A glutamate flanked by leucines and methionines marked the largely helical site on large ribosomal subunit protein uL22c, a chloroplast protein of seed plants. The binder was a 114-residue nanobody, numbered here sequentially along its chain. All structures were predicted, and all binding outcomes were computed from them rather than measured.

Target sequence: MVTKNSTRTEVKALAQNIHMSPFKARRVIDQIRGRSYEETLMILELMPYRAAFTILKLVYSAAANANNLGLNEAESFISKAEVNGGTVLKRLRPRARGRSYRIKRPTCHITIVLKDKSKNL

Starting nanobody: DVQLQESGGGLVQAGGSLRLSCAASGSLSSFFSTGWWRQAPGKEREFVARITKNGRTNLADSVKGRFTISIDSAENTLALQMNRLKPEDTAVYYCFARGEPVYWGQGTQVTVSS

Backbone model:
């Protein structure tokens, strides 16, 4: 069902199965939670971390969607930012009686919500 | 990987204008955003302006109405037009291109005398 009646004040963006530790992603997420869209871009532009670019792309996607839906991205802020740990899939090497070497590839899921302050004054 | 080179800096009197340019060795359209940051002696780096991949621009409040950012697609250059310059605008201006990783130019000095 598609509707053109936009009473939306926020836009959600979700990135699933990101090959990145939740710890590294949370370090970046904690820096942007609650900040304006413009401040968020400034922070992420300076951060050298790989997680910062991934999160920048997600924030940018949320902002583009918000703009397409008539929200004012210039008056928007990060109302929710969460990182949840994902599952780790291991491949067990065939080994007789020996212990497997640990091969861990952490994943996470990142949720960003961008809310337009101008629509809820 | 990507080389950014600023030009157009110099000494100008308060109230004057300068136009900074940033030439890139790769296509500017391939970055999520491109823009300018500045750093005055003894101060932290300060955001000036950006233009994002979809053409939207953002300027710092301190420069709104005075500075304009643009991309010349034919020349593959980023420009910052700076009007009504103030002594507070004195800084090294750095071009940046945000991809993975972020790329920075070497900077160009802008000095605004009173």

In the starting model, the target's E45 met the binder's S33, R50, F96 and R98. The binder's CDR1 residue F32 lay against target F53, K57 and Y60, while CDR2 reached target Y60 and E73. Framework residues W37, F47 and W104 covered the target's M42 and L46. Every replacement below was made in the binder, on the running best.

The CDR3 design F96E/G99S ranked far lower than the start. F96 had rested against target E45, and G99 had grazed target F53. No reliable pose emerged. A new carboxylate beside E45 would probably be repelled, although the two replacements were not separated.

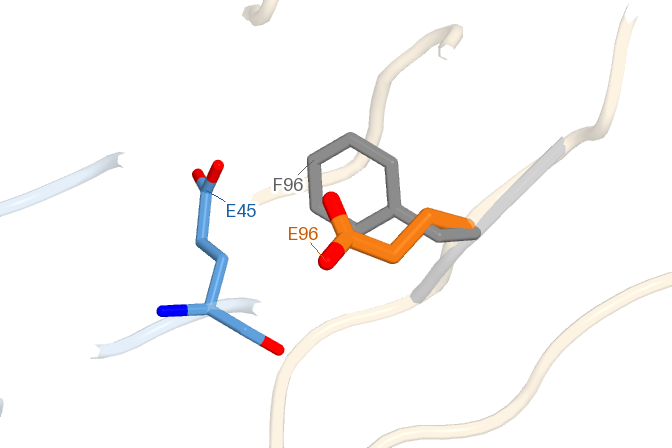
F96E near target E45, with the variant laid onto the earlier pose; the old side chain is gray, the new one orange and target residues blue. The close-ups each come from a single predicted structure, whose polar contacts are dashed; the discussion ignores those that don't recur across predictions.

With R50F in CDR2 and V102R in CDR3, computed binding went down. The binder's R50 had lain against target L41 and formed a salt bridge with E45, which V102 only brushed. The complex could not be modelled with confidence. Loss of the salt bridge was a plausible cause, since phenylalanine cannot pair with an acid.

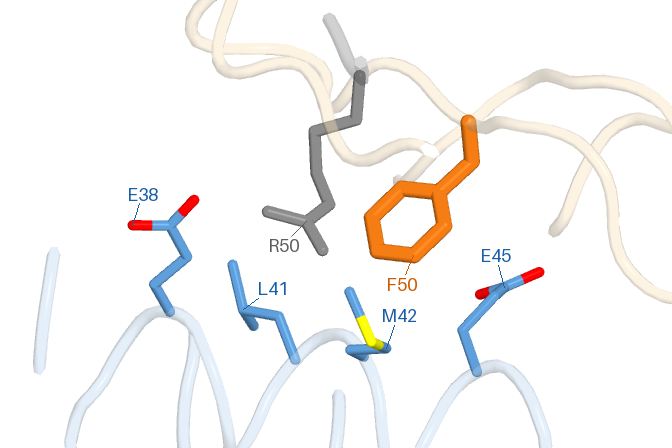
R50F with target E38, L41, M42 and E45.

K53Y, in CDR2, scored above the start and became the running best. The lysine had made no lasting contact, whereas the tyrosine settled against target Y60. Contact between the two aromatic side chains probably supplied the gain.

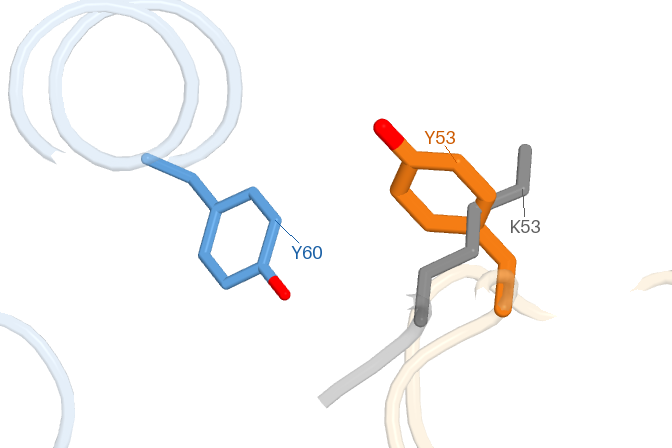
K53Y beside target Y60.

S33R/N54D, spanning CDR1 and CDR2, underperformed badly in silico. The binder's S33 hydrogen bond to target E45 became a salt bridge, and D54 kept the asparagine's hydrogen bond to target Y60 while also packing against it. However, the binder's R50 lost its packing on target L41 and E45, suggesting that a second arginine had crowded it.

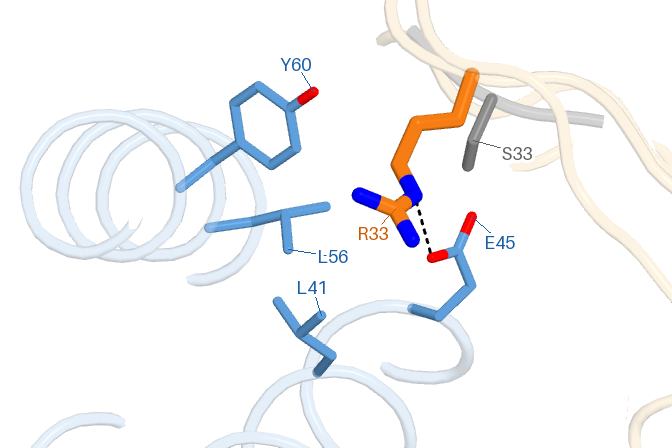
S33R with target L41, E45, L56 and Y60.

Y53N was predicted to be very harmful. The small amide in CDR2 no longer held contact with target Y60, and a new hydrogen bond from binder N58 to target E38 did not compensate. Like the original lysine, asparagine lacked the broad ring that appeared to suit this position.

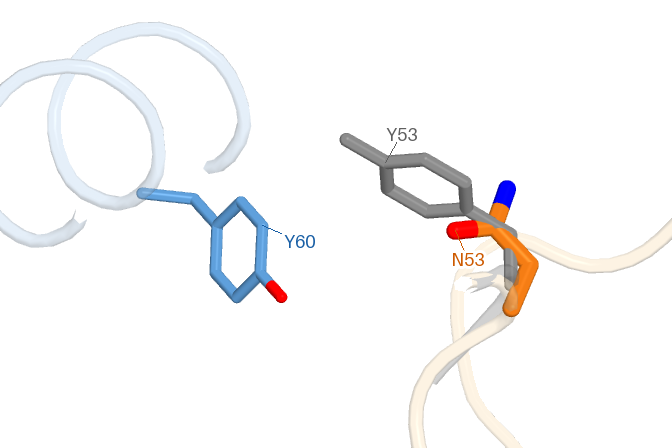
Y53N beside target Y60.

The CDR3 replacement V102K ranked level with the running best and was not retained. Valine had only skimmed target E45, L46 and P48, while lysine hydrogen-bonded to the backbone of L46 and M47. Meanwhile, the binder's R98 shifted a backbone bond from target M47 to E45, so the rearrangement may have offset any benefit.

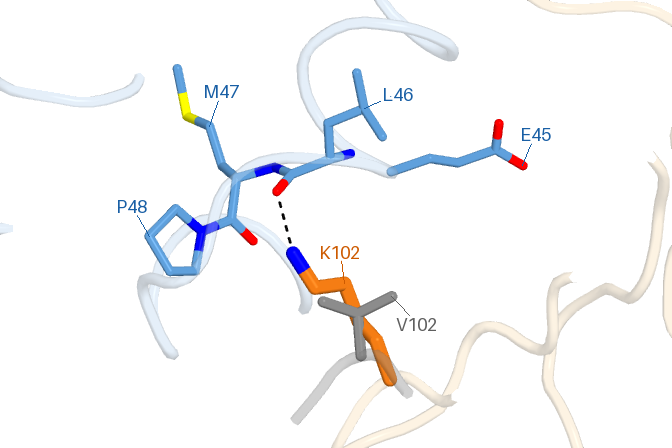
V102K with target E45, L46, M47 and P48.

Computed binding fell steeply with R98E. This CDR3 arginine had donated hydrogen bonds to the backbone of target L44 and M47 and lain against E45, F53 and L56. The variant yielded no dependable pose. Glutamate cannot donate to backbone carbonyls, and its charge would presumably oppose E45.

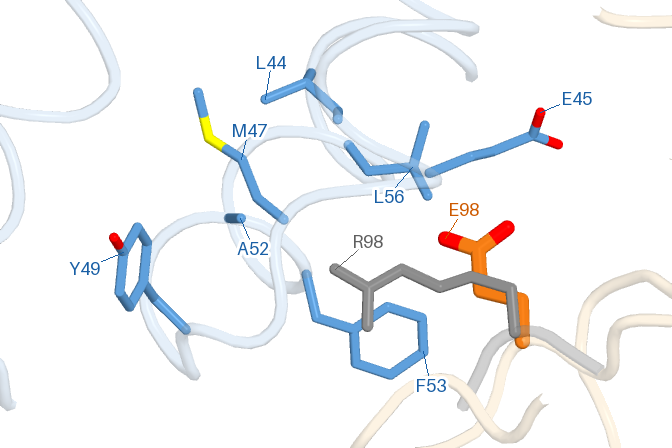
R98E laid onto the earlier pose, with target L44, E45, M47, F53 and L56 among the residues drawn.

The CDR2 design R50N/T52N scored far below the running best. There, binder R50 had formed salt bridges with target E38 and E45 and touched L41, while T52 had rested on target Y60. The variant's placement was uncertain. Two short amides probably offered too little charge and nonpolar surface, but their individual effects were unresolved.

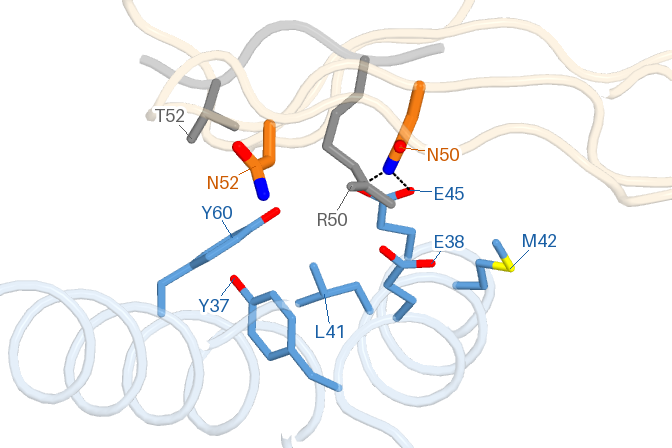
R50N/T52N with target Y37, E38, L41, M42, E45 and Y60.

N54D/R56K, also in CDR2, outperformed the running best in silico, and both replacements were carried forward. D54 kept the hydrogen bond to target Y60 and added packing against it, while K56 preserved the arginine's salt bridge to target E73. A carboxylate is a good acceptor for a tyrosine hydroxyl, though neither replacement could be credited alone. The result also pointed to S33R as the likelier liability in S33R/N54D.

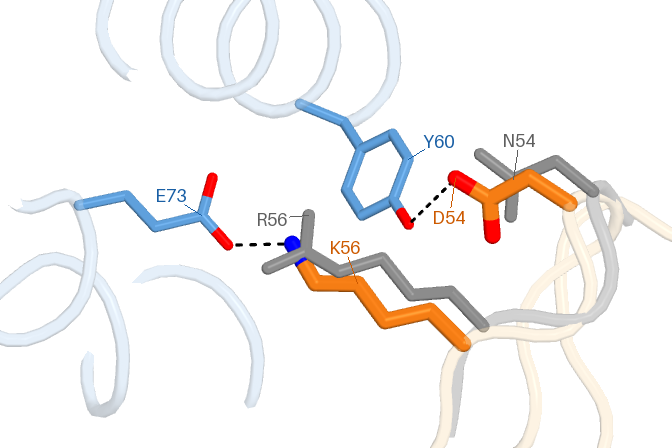
N54D/R56K with target Y60 and E73.

R98F ranked lower. The phenylalanine in CDR3 lay against target L44, E45, F53 and L56 but gave up the backbone hydrogen bonds to L44 and M47. Together with R98E, this suggested that the position needed a hydrogen-bond donor as well as bulk.

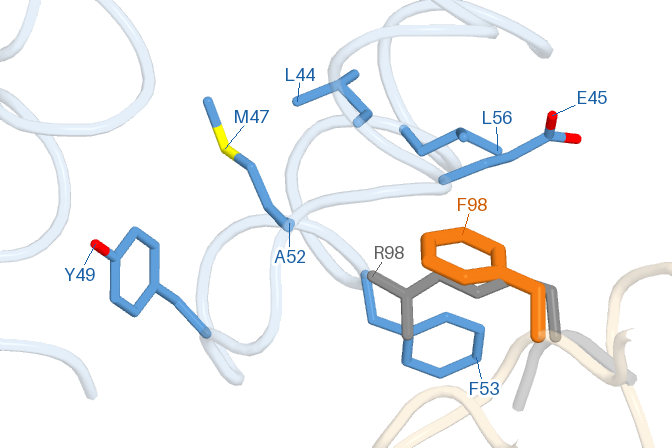
R98F with target L44, E45, M47, Y49, A52, F53 and L56.

For D54I/E100L, in CDR2 and CDR3 respectively, computed binding dropped sharply. Isoleucine lost both the hydrogen bond and the packing that D54 had made with target Y60. Leucine touched the target's R50 and F53 just as E100 had, which made position 54 the more probable source of the decline.

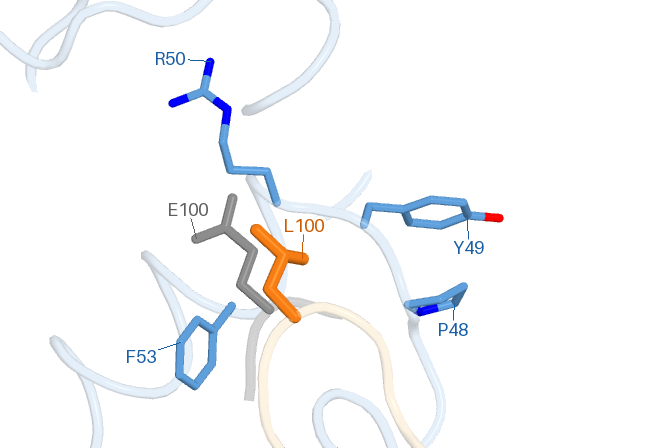
E100L with target P48, Y49, R50 and F53.

The CDR1 replacement F32Y was predicted to be strongly harmful. Tyrosine still lay against target F53, K57 and Y60 but no longer reached L56. The binder's T52 and D54 lost their hydrogen bonds to Y60, and D54 also lost its packing there. New links from binder W37 to target E45 and binder R50 to target E38 did not make up the difference. The added hydroxyl apparently fitted poorly in this largely nonpolar patch and disturbed CDR2.

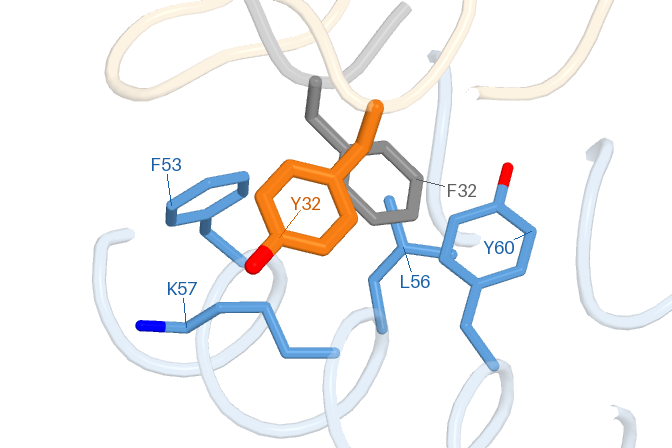
F32Y with target F53, L56, K57 and Y60.

E100L alone was predicted to be harmless but offered no gain, and it was not kept. Either side chain rested against the target's R50 and F53, so the negative charge at this CDR3 position seemed dispensable. This implicated D54I in the earlier paired design.

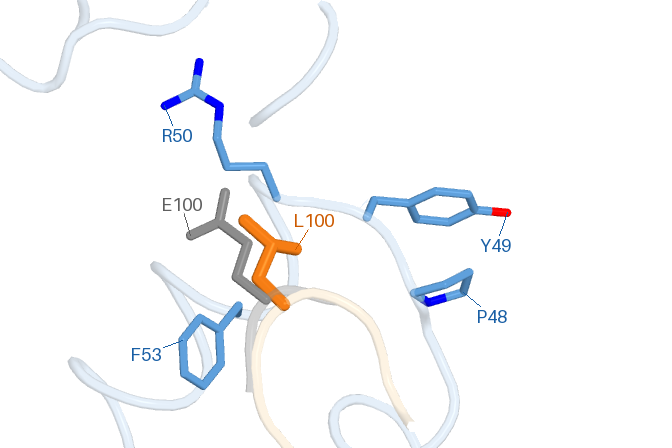
E100L with target P48, Y49, R50 and F53.

Computed binding went up with T52F, which became the running best. The CDR2 phenylalanine gave up the threonine's hydrogen bond to target Y60 but still packed against it, probably with a broader nonpolar face. Elsewhere, the binder's W37 gained a hydrogen bond to target E45 as S33 lost one. The design ranked higher even though framework D61 came close to the like-charged target E38.

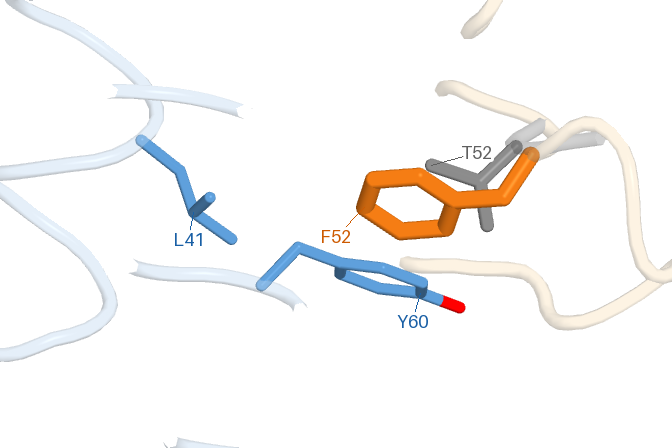
T52F with target L41 and Y60.

F52Y scored below this new running best. The ring remained against target Y60, but the binder's R50 lost contact with target L41. The extra hydroxyl may have nudged that arginine aside, as well as being costly to bury.

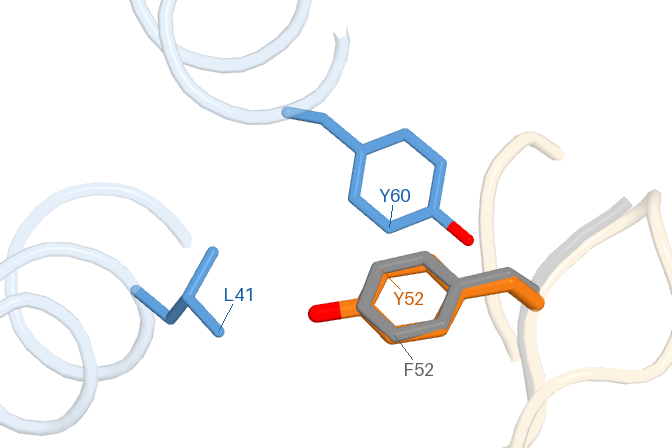
F52Y with target L41 and Y60.

S33R/G99V, in CDR1 and CDR3, ranked much lower. Where serine had scarcely reached target E45, R33 formed a salt bridge and lay against both E45 and L56. V99, like glycine, only grazed target F53. The binder's W37 gained packing on E45, its R50 paired with target E38, and D61 moved away from that acid, but R98 lost its backbone bond to target L44. Both designs containing R33 thus disturbed an existing arginine, consistent with crowding around E45, although S33R was never tested alone.

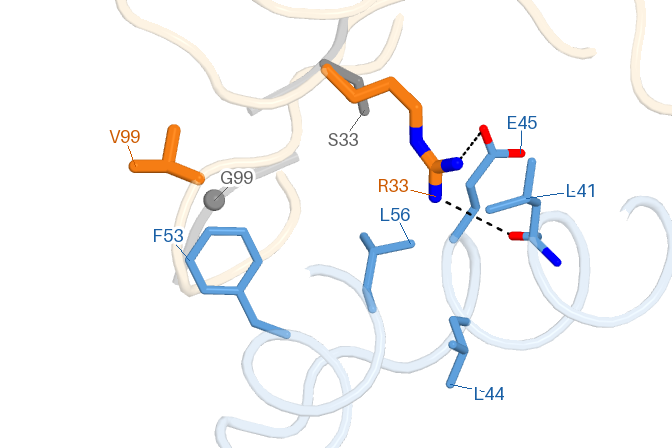
S33R/G99V with target L41, L44, E45, F53 and L56.

F52V/F96W underperformed by a wide margin in silico. V52 in CDR2 still touched target Y60, and W96 in CDR3 still touched target E45. The binder's W37 lost its hydrogen bond to E45, while the unfavorable approach of D61 to target E38 disappeared. Valine may have covered too little of Y60, or tryptophan may have been too bulky, but the contacts did not settle which.

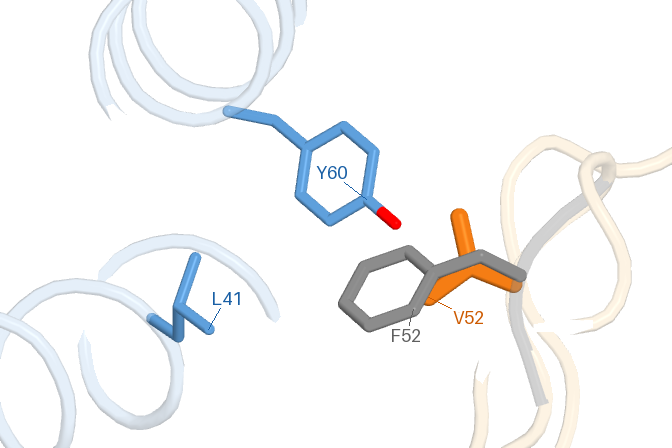
F52V with target L41 and Y60.

R50G was predicted to be harmful. Removing this CDR2 side chain eliminated the salt bridge to target E45 and the packing on L41. The binder's S33 regained its hydrogen bond to E45 while W37 lost its own. The decline supported a role for the arginine, which the earlier paired replacements had only suggested.

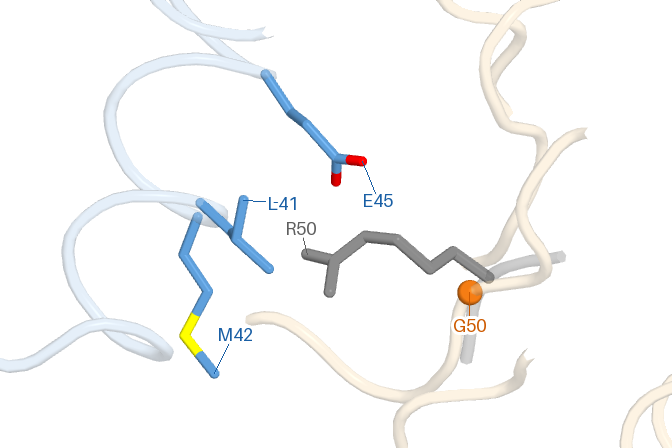
R50G with target L41, M42 and E45.

The best design overall carried T52F/K53Y/N54D/R56K, all in CDR2. It ranked far higher than the start, and its interface was predicted with confidence.

Best design: DVQLQESGGGLVQAGGSLRLSCAASGSLSSFFSTGWWRQAPGKEREFVARIFYDGKTNLADSVKGRFTISIDSAENTLALQMNRLKPEDTAVYYCFARGEPVYWGQGTQVTVSS

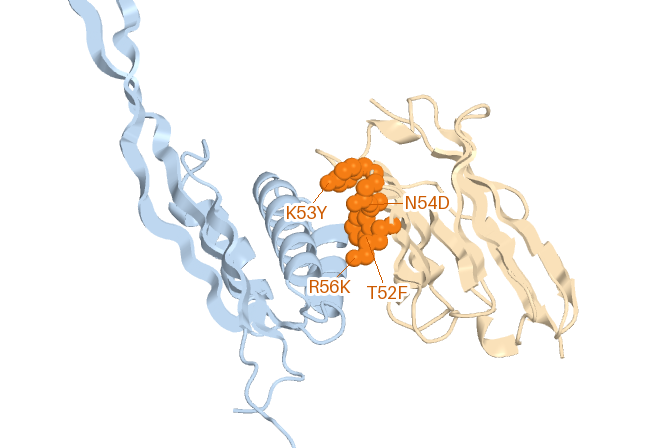
The whole final complex, with the target pale blue, the binder pale orange and side chains that differ from the start as orange spheres.

Overall, the predictions favored a binder that surrounded the target's Y60 with phenylalanines at 32 and 52, a tyrosine at 53 and a hydrogen-bond acceptor, such as aspartate, at 54. Around target E45, they favored an arginine at 50 for the salt bridge and another at 98 for the neighboring backbone, with F96 alongside. The best models also kept a positive residue at 56 facing target E73, and the framework aromatics over target M42 and L46, although those aromatics were never varied. Binder positions 100 and 102 tolerated leucine and lysine, respectively. The predictions argued against hydroxyls on the rings at 32 and 52, a small amide at 53, isoleucine at 54 and loss of either arginine. They also disfavored an acid at 98 and, less certainly, an acid at 96 or an extra arginine at 33.